# Minibinder variants against a Microthlaspi erraticum zinc-binding domain protein

Target sequence: MDVNCLLCNVGLENRDHFLFDCEASWRIWSAVARRCNITPLRSWPQSLEQMRTLSSGKLWKRLTLLAWQASIYWIWSERNGRLHRGIFTPETTIVSSIDRQIRNRIASYRDTNTVVASRLLQLWISSAP

Starting binder sequence: MKKKEKEMKEFLEIYREWLDLLLDLDMLEFDFEFFLHPFGDPNPPLKKAMKEIYKEYKKKFKK

Predicted starting complex, target first:
Amino acid sequence: MDVNCLLCNVGLENRDHFLFDCEASWRIWSAVARRCNITPLRSWPQSLEQMRTLSSGKLWKRLTLLAWQASIYWIWSERNGRLHRGIFTPETTIVSSIDRQIRNRIASYRDTNTVVASRLLQLWISSAP
Amino acid sequence: MKKKEKEMKEFLEIYREWLDLLLDLDMLEFDFEFFLHPFGDPNPPLKKAMKEIYKEYKKKFKK
Repeated sequence: MDVNCLLCNVGLENRDHFLFDCEASWRIWSAVARRCNITPLRSWPQSLEQMRTLSSGKLWKRLTLLAWQASIYWIWSERNGRLHRGIFTPETTIVSSIDRQIRNRIASYRDTNTVVASRLLQLWISSAP
Repeated sequence: MKKKEKEMKEFLEIYREWLDLLLDLDMLEFDFEFFLHPFGDPNPPLKKAMKEIYKEYKKKFKK
């Protein structure tokens, strides 16, 4: 039985909807995308093409791609948590969790490449609203 | 098919498109751990599947 989107309770439960036609996922991705200085796009094909054609320098591209995938993962994970465990996370908490994961991953990358990790963190912190 | 398996296949398709993107951009040069774990705490079956797919892509890049 097909059910409505677990995030917004409107529309179908499928990939094309939750990335990012769904109003809930759109708000989450938009908040993150603003920090990357990109205009978020609503459909999956458009969003994927946007990532493929980023014109920024290599460090900004890496940060944007990290933030984009982190947003997708946390949105996907929240949908599943609602379905299987009945646990609902507020959108502001999801956005904060994405921010924390980005910072934590950059920090743990420091052991691999201290210079790149420092530059990524500086860019991410400087983008904070 | 179980809902958990369907959900995992859904995410793995997205993950493959992301790896295709990284390969096209010549950005698969970051170590695997930077792009595997940063996004939360994926359940063990999902993490295992992502690692296996990443190994496939690393072979393409190094080739």

The target is a reverse transcriptase zinc-binding domain-containing protein from Microthlaspi erraticum, or possibly one domain of it. All structures and binding outcomes here are predicted rather than measured.

The site is largely helical. The 63-residue binder lays its first helix along target Trp44, Trp68 and Trp76, with acidic side chains reaching target Arg15 and Arg79. Its second helix meets target Arg62, Leu66, Arg105 and Tyr109. Each variant is built on and compared with the working design, the best so far.

## 1. L21V/D31A/D41N

Binder Leu21, in helix 1, rests against target Met51, Arg52 and Leu65. Binder Asp31 in helix 2 and Asp41 in a loop only graze the target. The prediction: probably a better binder, and all three swaps carry forward.

Val21 trades target Leu65 for Leu48, and Ala31 makes a backbone hydrogen bond with target Arg105, while Asn41 stays peripheral. The smaller side chains may let the helices settle closer, though no swap is isolated.

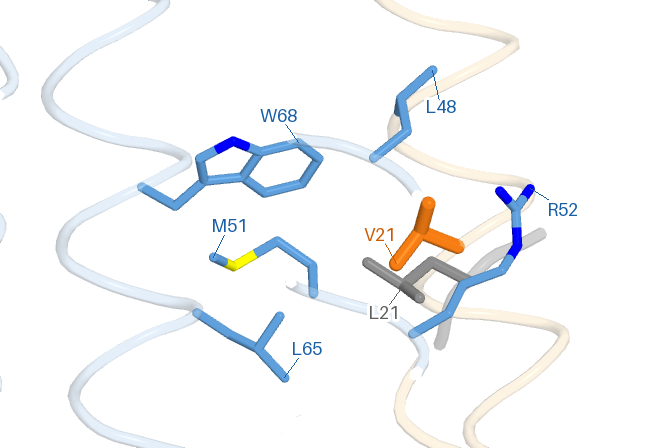
L21V beside target Leu48, Met51, Arg52, Leu65 and Trp68, with the old side chain gray, the new one orange and the target's residues blue. Here and below, any dashes link polar atoms that lie close in one sampled model; the description keeps to bonds found in a majority of the models.

## 2. M27L/F32N

In helix 2, binder Met27 touches target Lys61 and Arg62, while binder Phe32 covers a patch formed by target Leu66, Gln69, Ala70, Gln101 and Arg105. What the pair produces is much weaker predicted binding.

The variant cannot be placed reliably on the target. Losing the ring is the likelier cause, since a small, polar asparagine cannot cover the same surface.

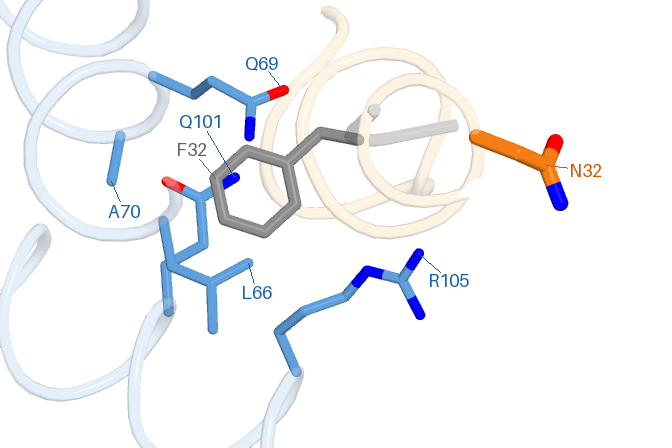
F32N laid onto the earlier design's pose, near target Leu66, Gln69, Ala70, Gln101 and Arg105.

## 3. F11H/F34Y

Binder Phe11 in helix 1 lies against target Trp76, and binder Phe34 in helix 2 against target Tyr73. The binder carrying these swaps is predicted to underperform the working design.

His11 keeps the contact and adds a hydrogen bond, but the binder shifts and Tyr34 moves to target Tyr109. Binder Ile14 also loses target Phe18. The more polar rings may favor a less snug arrangement.

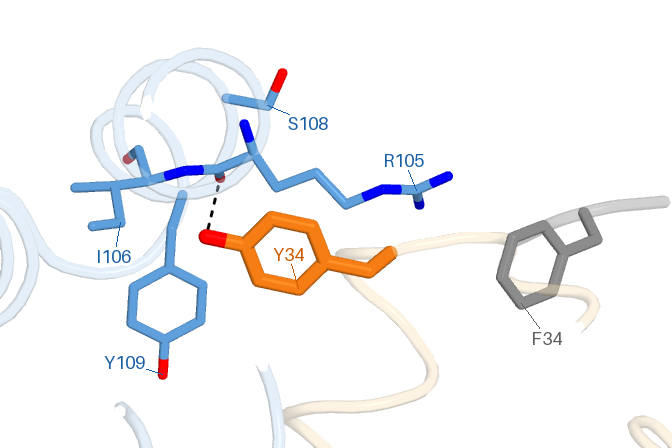
F34Y near target Arg105, Ser108 and Tyr109, with the old binder laid onto the new pose.

## 4. K4R/D24G/F32I

Binder Lys4 touches target His84, loop residue Asp24 forms a salt bridge with target Arg52, and binder Phe32 covers the patch around target Leu66. The computed call on this variant is strongly unfavorable.

No dependable binding position emerges. Isoleucine is hydrophobic but lacks the ring's broad face, and glycine drops a charge and loosens the loop. Together with variant 2, this suggests a dependence on Phe32 in this pose.

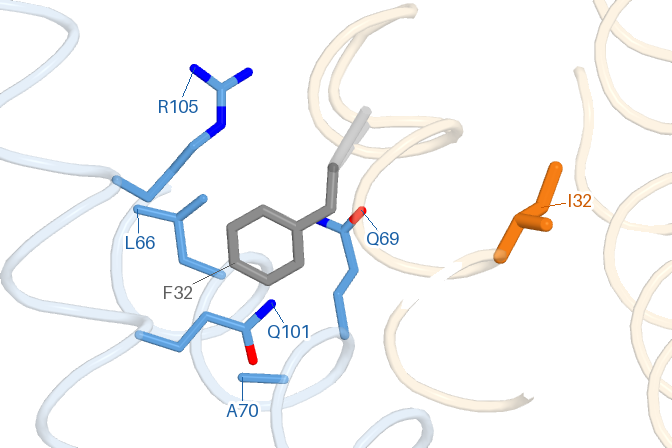
F32I laid onto the earlier design's pose, near target Leu66, Gln69, Ala70, Gln101 and Arg105.

## 5. E10N/E17Y/L25E/G40A

Binder Glu10 pairs with target Arg79, and binder Glu17 with target Arg15 while hydrogen-bonding to Trp44. Binder Leu25 touches target Arg52 and Leu65, and Gly40 is marginal. The prediction: probably a far worse binder.

The binder docks differently. Asn10 and Glu25 have no lasting contacts, Ala40 only brushes the target, and Tyr17 moves to target Met51 and Arg52. Disturbing two polar anchors and a hydrophobic contact together probably undoes the original fit.

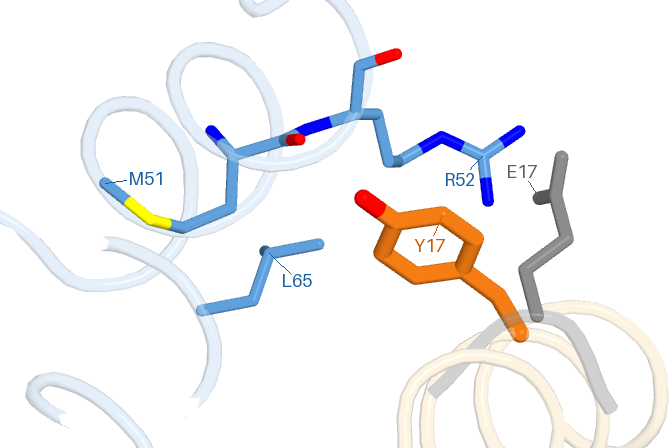
E17Y near target Met51, Arg52 and Leu65, with the old binder laid onto the new pose.

## 6. E7K/E17T/F30L/N41Q

Binder Glu7 hydrogen-bonds to target His84, and binder Glu17 holds target Arg15 and Trp44. Binder Phe30 lies against target Arg62 and Tyr109, with Asn41 at the fringe. These swaps produce much weaker modelled binding.

The variant's placement is uncertain. Lys7 brings positive charge toward an arginine-rich surface, threonine may be too short to replace Glu17, and leucine covers less than phenylalanine. Any could contribute.

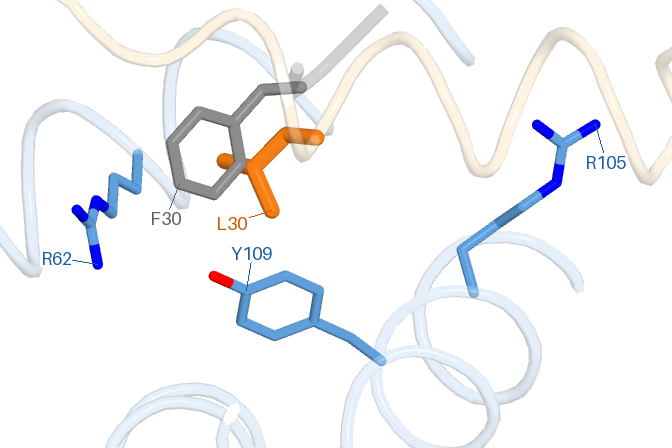
F30L with target Arg62, Arg105 and Tyr109.

## 7. F11L/L22A

Binder Phe11 contacts target Trp76, and binder Leu22, in the loop after helix 1, contacts target Leu65. This variant is predicted to fall far short of the working design.

Neither new side chain keeps a stable contact, and the shifted binder also loses its touch on target Phe18 and Leu48. Shrinking two hydrophobic residues probably leaves helix 1 poorly seated.

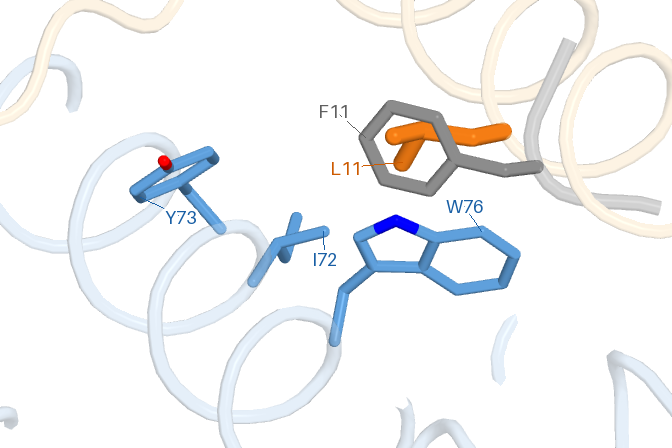
F11L with target Ile72, Tyr73 and Trp76.

## 8. E10L/E17Q

Binder Glu10 and Glu17 form salt bridges with target Arg79 and Arg15, respectively. The computed call on replacing them is favorable, and both swaps enter the working design.

In a shifted pose, Leu10 nestles against target Glu13, Asn14, Arg15 and Trp76. Gln17 hydrogen-bonds to target Arg15 and Trp44 and still touches Leu48. Added nonpolar contact may outweigh the lost salt bridges, while glutamine preserves glutamate's reach.

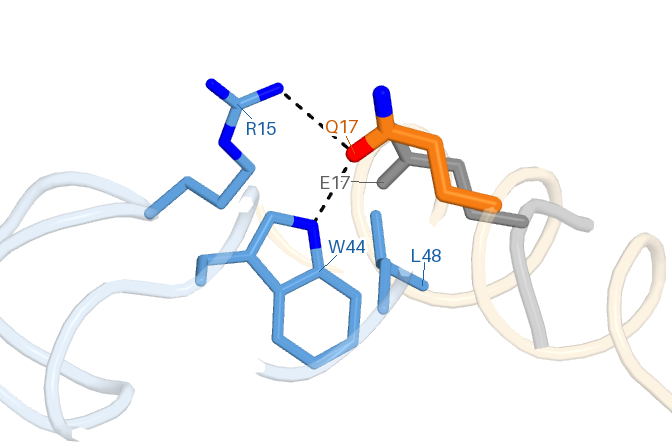
E17Q with target Arg15, Trp44 and Leu48.

## 9. L22A/L23Y

In the loop, binder Leu22 now touches target Gln69, and binder Leu23 touches target Leu65. The prediction: probably a much worse binder.

Ala22 only skims target Leu65, and Tyr23 finds no stable partner. The binder moves, breaking the hydrogen bond from its Trp18 to target Gln69. The two leucines seem to support this particular pose.

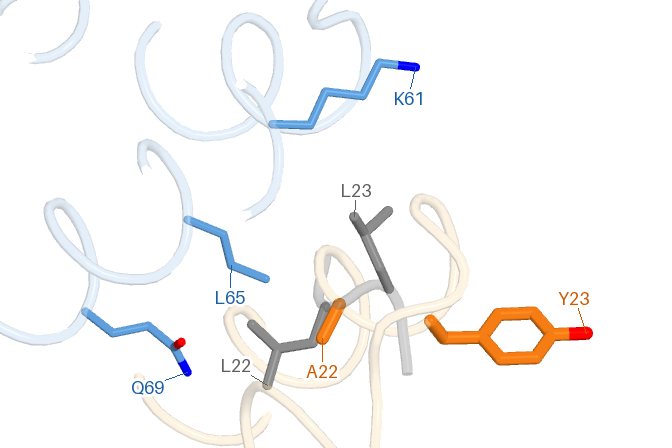
L22A/L23Y with target Lys61, Leu65 and Gln69.

## 10. W18V/L22A/L23Y/P38E

The same loop swaps return with two others. Binder Trp18 lies against target Trp68, Gln69 and Ile72, while binder Pro38, in helix 2, hardly reaches target Arg85. What the set produces is tighter predicted binding, and all four swaps are kept.

Val18 retains target Trp68 and Gln69, and Glu38 touches target Tyr73 and hydrogen-bonds to Gln101. Ala22 and Tyr23 still offer little contact. Comparison with variant 9 credits W18V, P38E or both. Removing the bulky tryptophan may let helix 1 reseat, as binder Leu10 gains target Phe18 and binder Ile14 gains target Trp76.

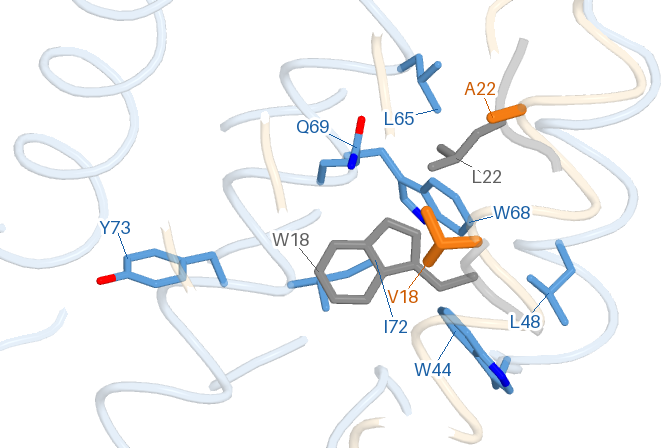
W18V and L22A among target Leu48, Leu65, Trp68, Gln69 and Ile72.

## 11. M27L/P42Y

Binder Met27 touches target Lys61, Arg62 and Leu65, while loop residue Pro42 has no regular partner. The variant is predicted to roughly match the working design, which stays unchanged.

Leu27 keeps those contacts and adds target Lys58, and Tyr42 stays off the interface. Either hydrophobic side chain appears adequate at position 27.

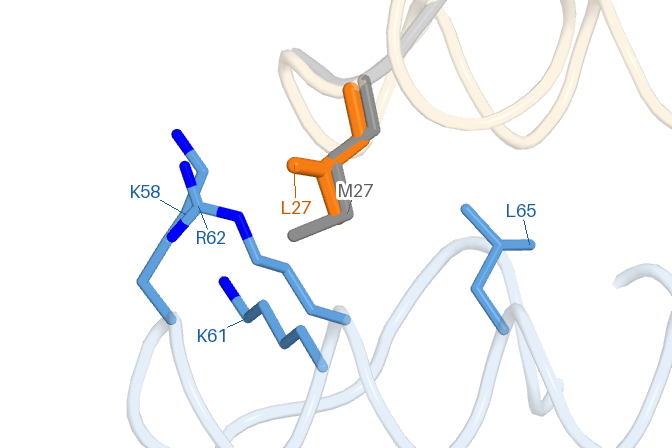
M27L with target Lys58, Lys61, Arg62 and Leu65.

## 12. E13D/L25N

Binder Glu13 pairs with target Arg15, and binder Leu25 sits against target Met51 and Leu65. The computed call is unfavorable.

Asp13 keeps the salt bridge, and Asn25 hydrogen-bonds to the backbone of target Met51. That bond may not repay the loss of leucine's nonpolar surface, and binder Phe35 also loses target Ile72.

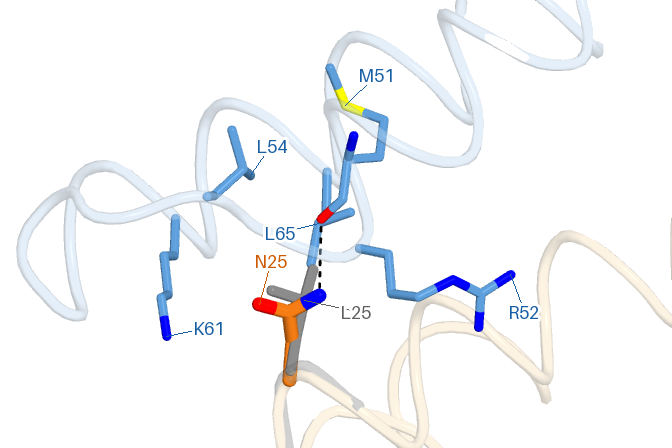
L25N with target Met51, Arg52, Lys61 and Leu65.

## 13. M27L/F34L

Binder Met27 lies by target Lys61, Arg62 and Leu65, and binder Phe34 now occupies the target patch from Leu66 to Arg105. The prediction: probably a better binder, and both swaps carry forward.

The pose shifts, bringing Leu27 onto target Leu65 and Leu66, and Leu34 onto target Gln69, Ala70, Tyr73 and Gln101. Binder Phe30 takes over the patch, and binder Glu7 regains target Trp76, Arg79 and His84. M27L looked neutral in variant 11, so F34L may drive the rearrangement, although it is never tested alone.

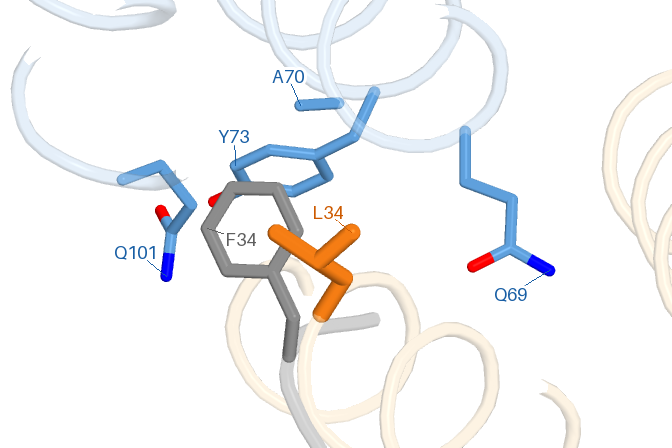
F34L near target Gln69, Ala70, Tyr73 and Gln101, with the old binder laid onto the new pose.

## 14. Q17E/Y23S/E33Y/F35L

Binder Gln17 hydrogen-bonds to target Arg15 and Trp44, and binder Tyr23 now lies against target Arg62 and Leu65. Binder Glu33 pairs with target Arg105, and binder Phe35 touches target Ile72 and Tyr73. The swaps produce weaker predicted binding.

Glu17 restores a salt bridge, but Ser23 makes only glancing contact, Tyr33 disengages and Leu35 loses target Ile72. Those losses probably outweigh the gain.

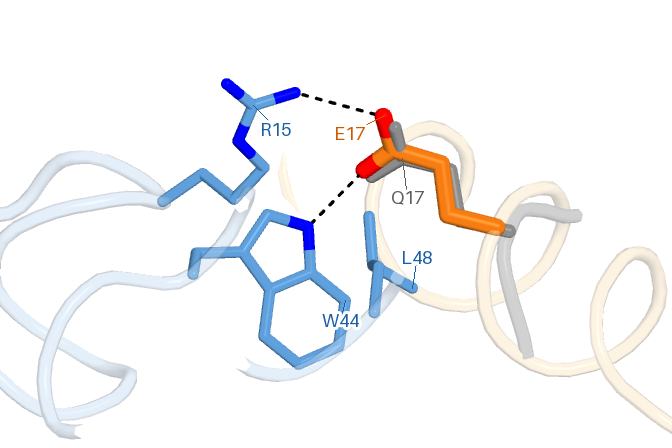
Q17E with target Arg15, Trp44 and Leu48.

## 15. E29D/H37K/P42Y

Binder Glu29 forms a salt bridge with target Arg105, binder His37 grazes target Tyr73, and Pro42 is off the interface. This variant is predicted to underperform the working design.

Asp29 loses the bridge, perhaps because it is shorter. Lys37 sits near the like-charged target Arg105, and Tyr42 finds no partner. The binder shifts, pulling its Glu7 from target Arg79 and His84.

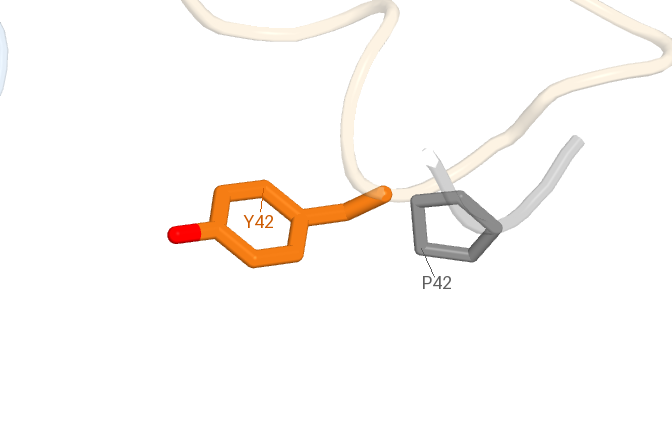
P42Y, with the old binder laid onto the new pose and no target residue close enough to draw.

## 16. H37K/P42Y

Here binder Glu29 stays, and only the marginal His37 and the noncontacting Pro42 change. The computed call is unfavorable.

Lys37 brushes target Arg105 and Ser108, Tyr42 brushes target Tyr73, and binder Glu7 again loses its partners. E29D is therefore not required for a decline. Charge repulsion or an altered loop could be responsible, but these light contacts do not settle it.

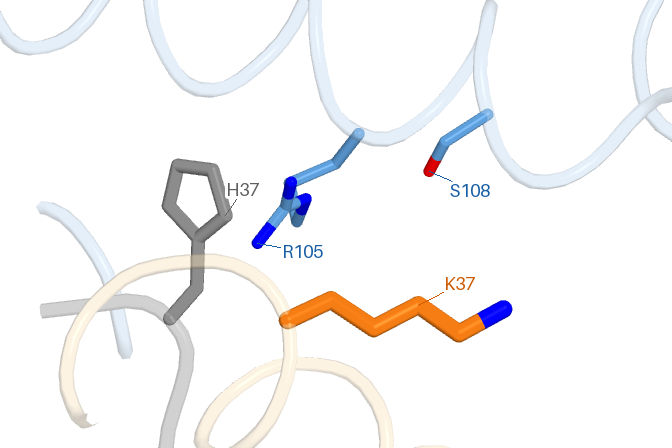
H37K near target Arg105 and Ser108, with the old binder laid onto the new pose.

## 17. L10A/D26H/F30L/E38Q

Binder Leu10 touches target Arg15 and Trp76, and binder Asp26 bridges target Arg62 and Arg105 while hydrogen-bonding to Tyr109. Binder Phe30 covers the patch around target Leu66, and Glu38 is now peripheral. The prediction: probably a far worse binder.

Ala10 loses contact, His26 keeps only target Tyr109, and Leu30 keeps only target Arg105. Gln38 gains target Tyr73 and Trp76, apparently too little to offset three weakened anchors.

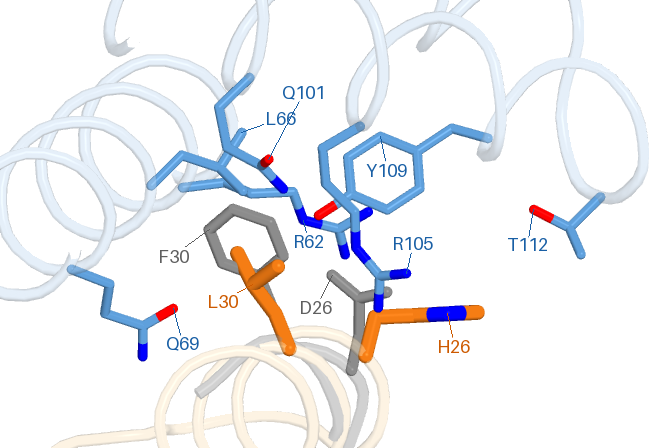
F30L and D26H among target Arg62, Leu66, Gln69, Gln101, Arg105 and Tyr109.

## 18. E29D/P42Y

Binder Glu29, the partner of target Arg105, changes along with the noncontacting Pro42, while His37 stays. What the pair produces is weaker modelled binding.

Neither new residue holds the target, and the pose shifts. The lost salt bridge is a plausible cause. However, P42Y is shared with variants 15 and 16, so it may be costly in this design despite looking harmless in variant 11.

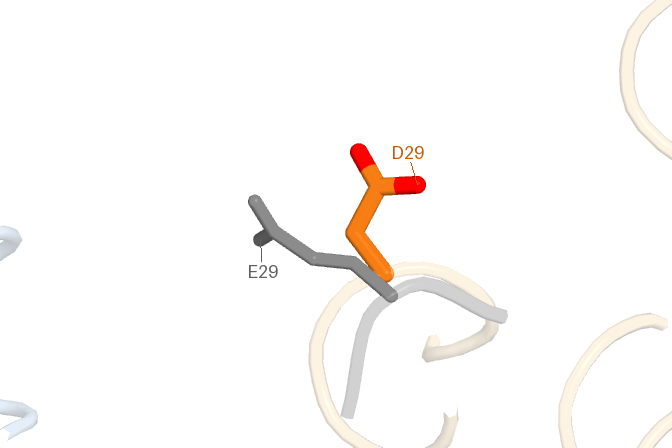
E29D, with the old binder laid onto the new pose and no target residue close enough to draw.

## 19. K2R/I14T/E38D/F39M

Binder Ile14 sits among target Arg15, Phe18, Leu19 and Trp76. Binder Lys2 has no lasting contact, and Glu38 and Phe39 only skim the surface. The variant is predicted to fall well behind the working design.

In a shifted pose, Thr14 hydrogen-bonds to target Arg15 and touches Trp44 but leaves the hydrophobic cluster. Asp38 pairs with target Arg105, Met39 meets target Tyr73, and Arg2 stays free. The smaller, polar threonine is the likeliest liability.

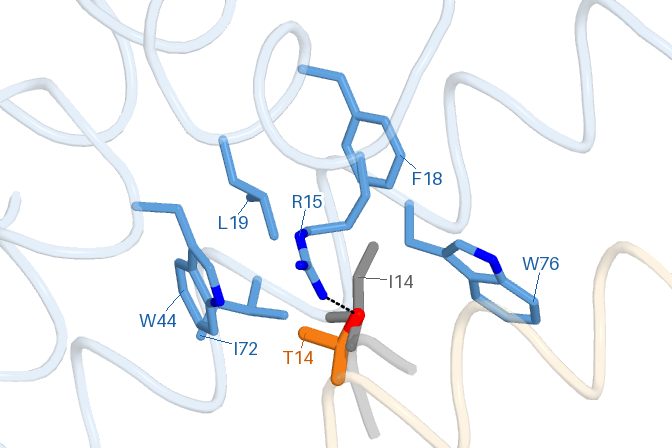
I14T with target Arg15, Phe18, Leu19, Trp44 and Trp76.

## The best design and what the target favors

Variant 13 is the best overall, with a confidently modelled interface and predicted binding far better than the start. It carries E10L/E17Q/W18V/L21V/L22A/L23Y/M27L/D31A/F34L/P38E/D41N.

Final sequence: MKKKEKEMKLFLEIYRQVLDVAYDLDLLEFAFELFLHEFGNPNPPLKKAMKEIYKEYKKKFKK

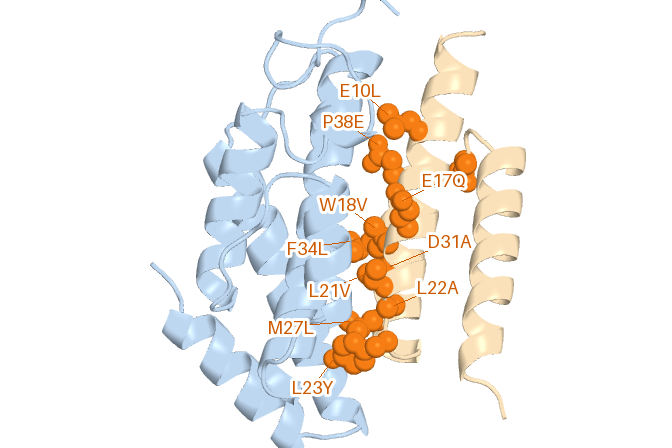
The final complex, with the target pale blue, the binder pale orange and side chains that differ from the start as orange spheres.

Because swaps come in groups, preferences at single positions are inferences. On helix 1, the predictions favor hydrophobic binder residues around target Trp76: Leu10, Phe11 and Ile14, the last also reaching target Phe18 and Leu19. Compact valines at binder positions 18 and 21 suit target Trp68, and a long polar side chain such as Gln17 suits target Arg15 and Trp44.

On helix 2, they favor a phenylalanine over target Leu66, Gln69, Ala70, Gln101 and Arg105. Binder position 32, then 34 and finally 30 supplies it as the pose changes. Binder Leu27, Leu34 and Phe35 extend the nonpolar contact from target Leu65 to Tyr73.

Around this core, the predictions favor acids facing the target's arginines: binder Glu7 at Arg79, Glu13 at Arg15, Asp20 at Arg52, Asp24 and Asp26 at Arg62, and Asp26, Glu29 and Glu33 at Arg105. They argue against making the hydrophobic anchors polar, shortening Glu29, adding positive charge near target Arg105, or removing the ring from that patch unless another can take its place.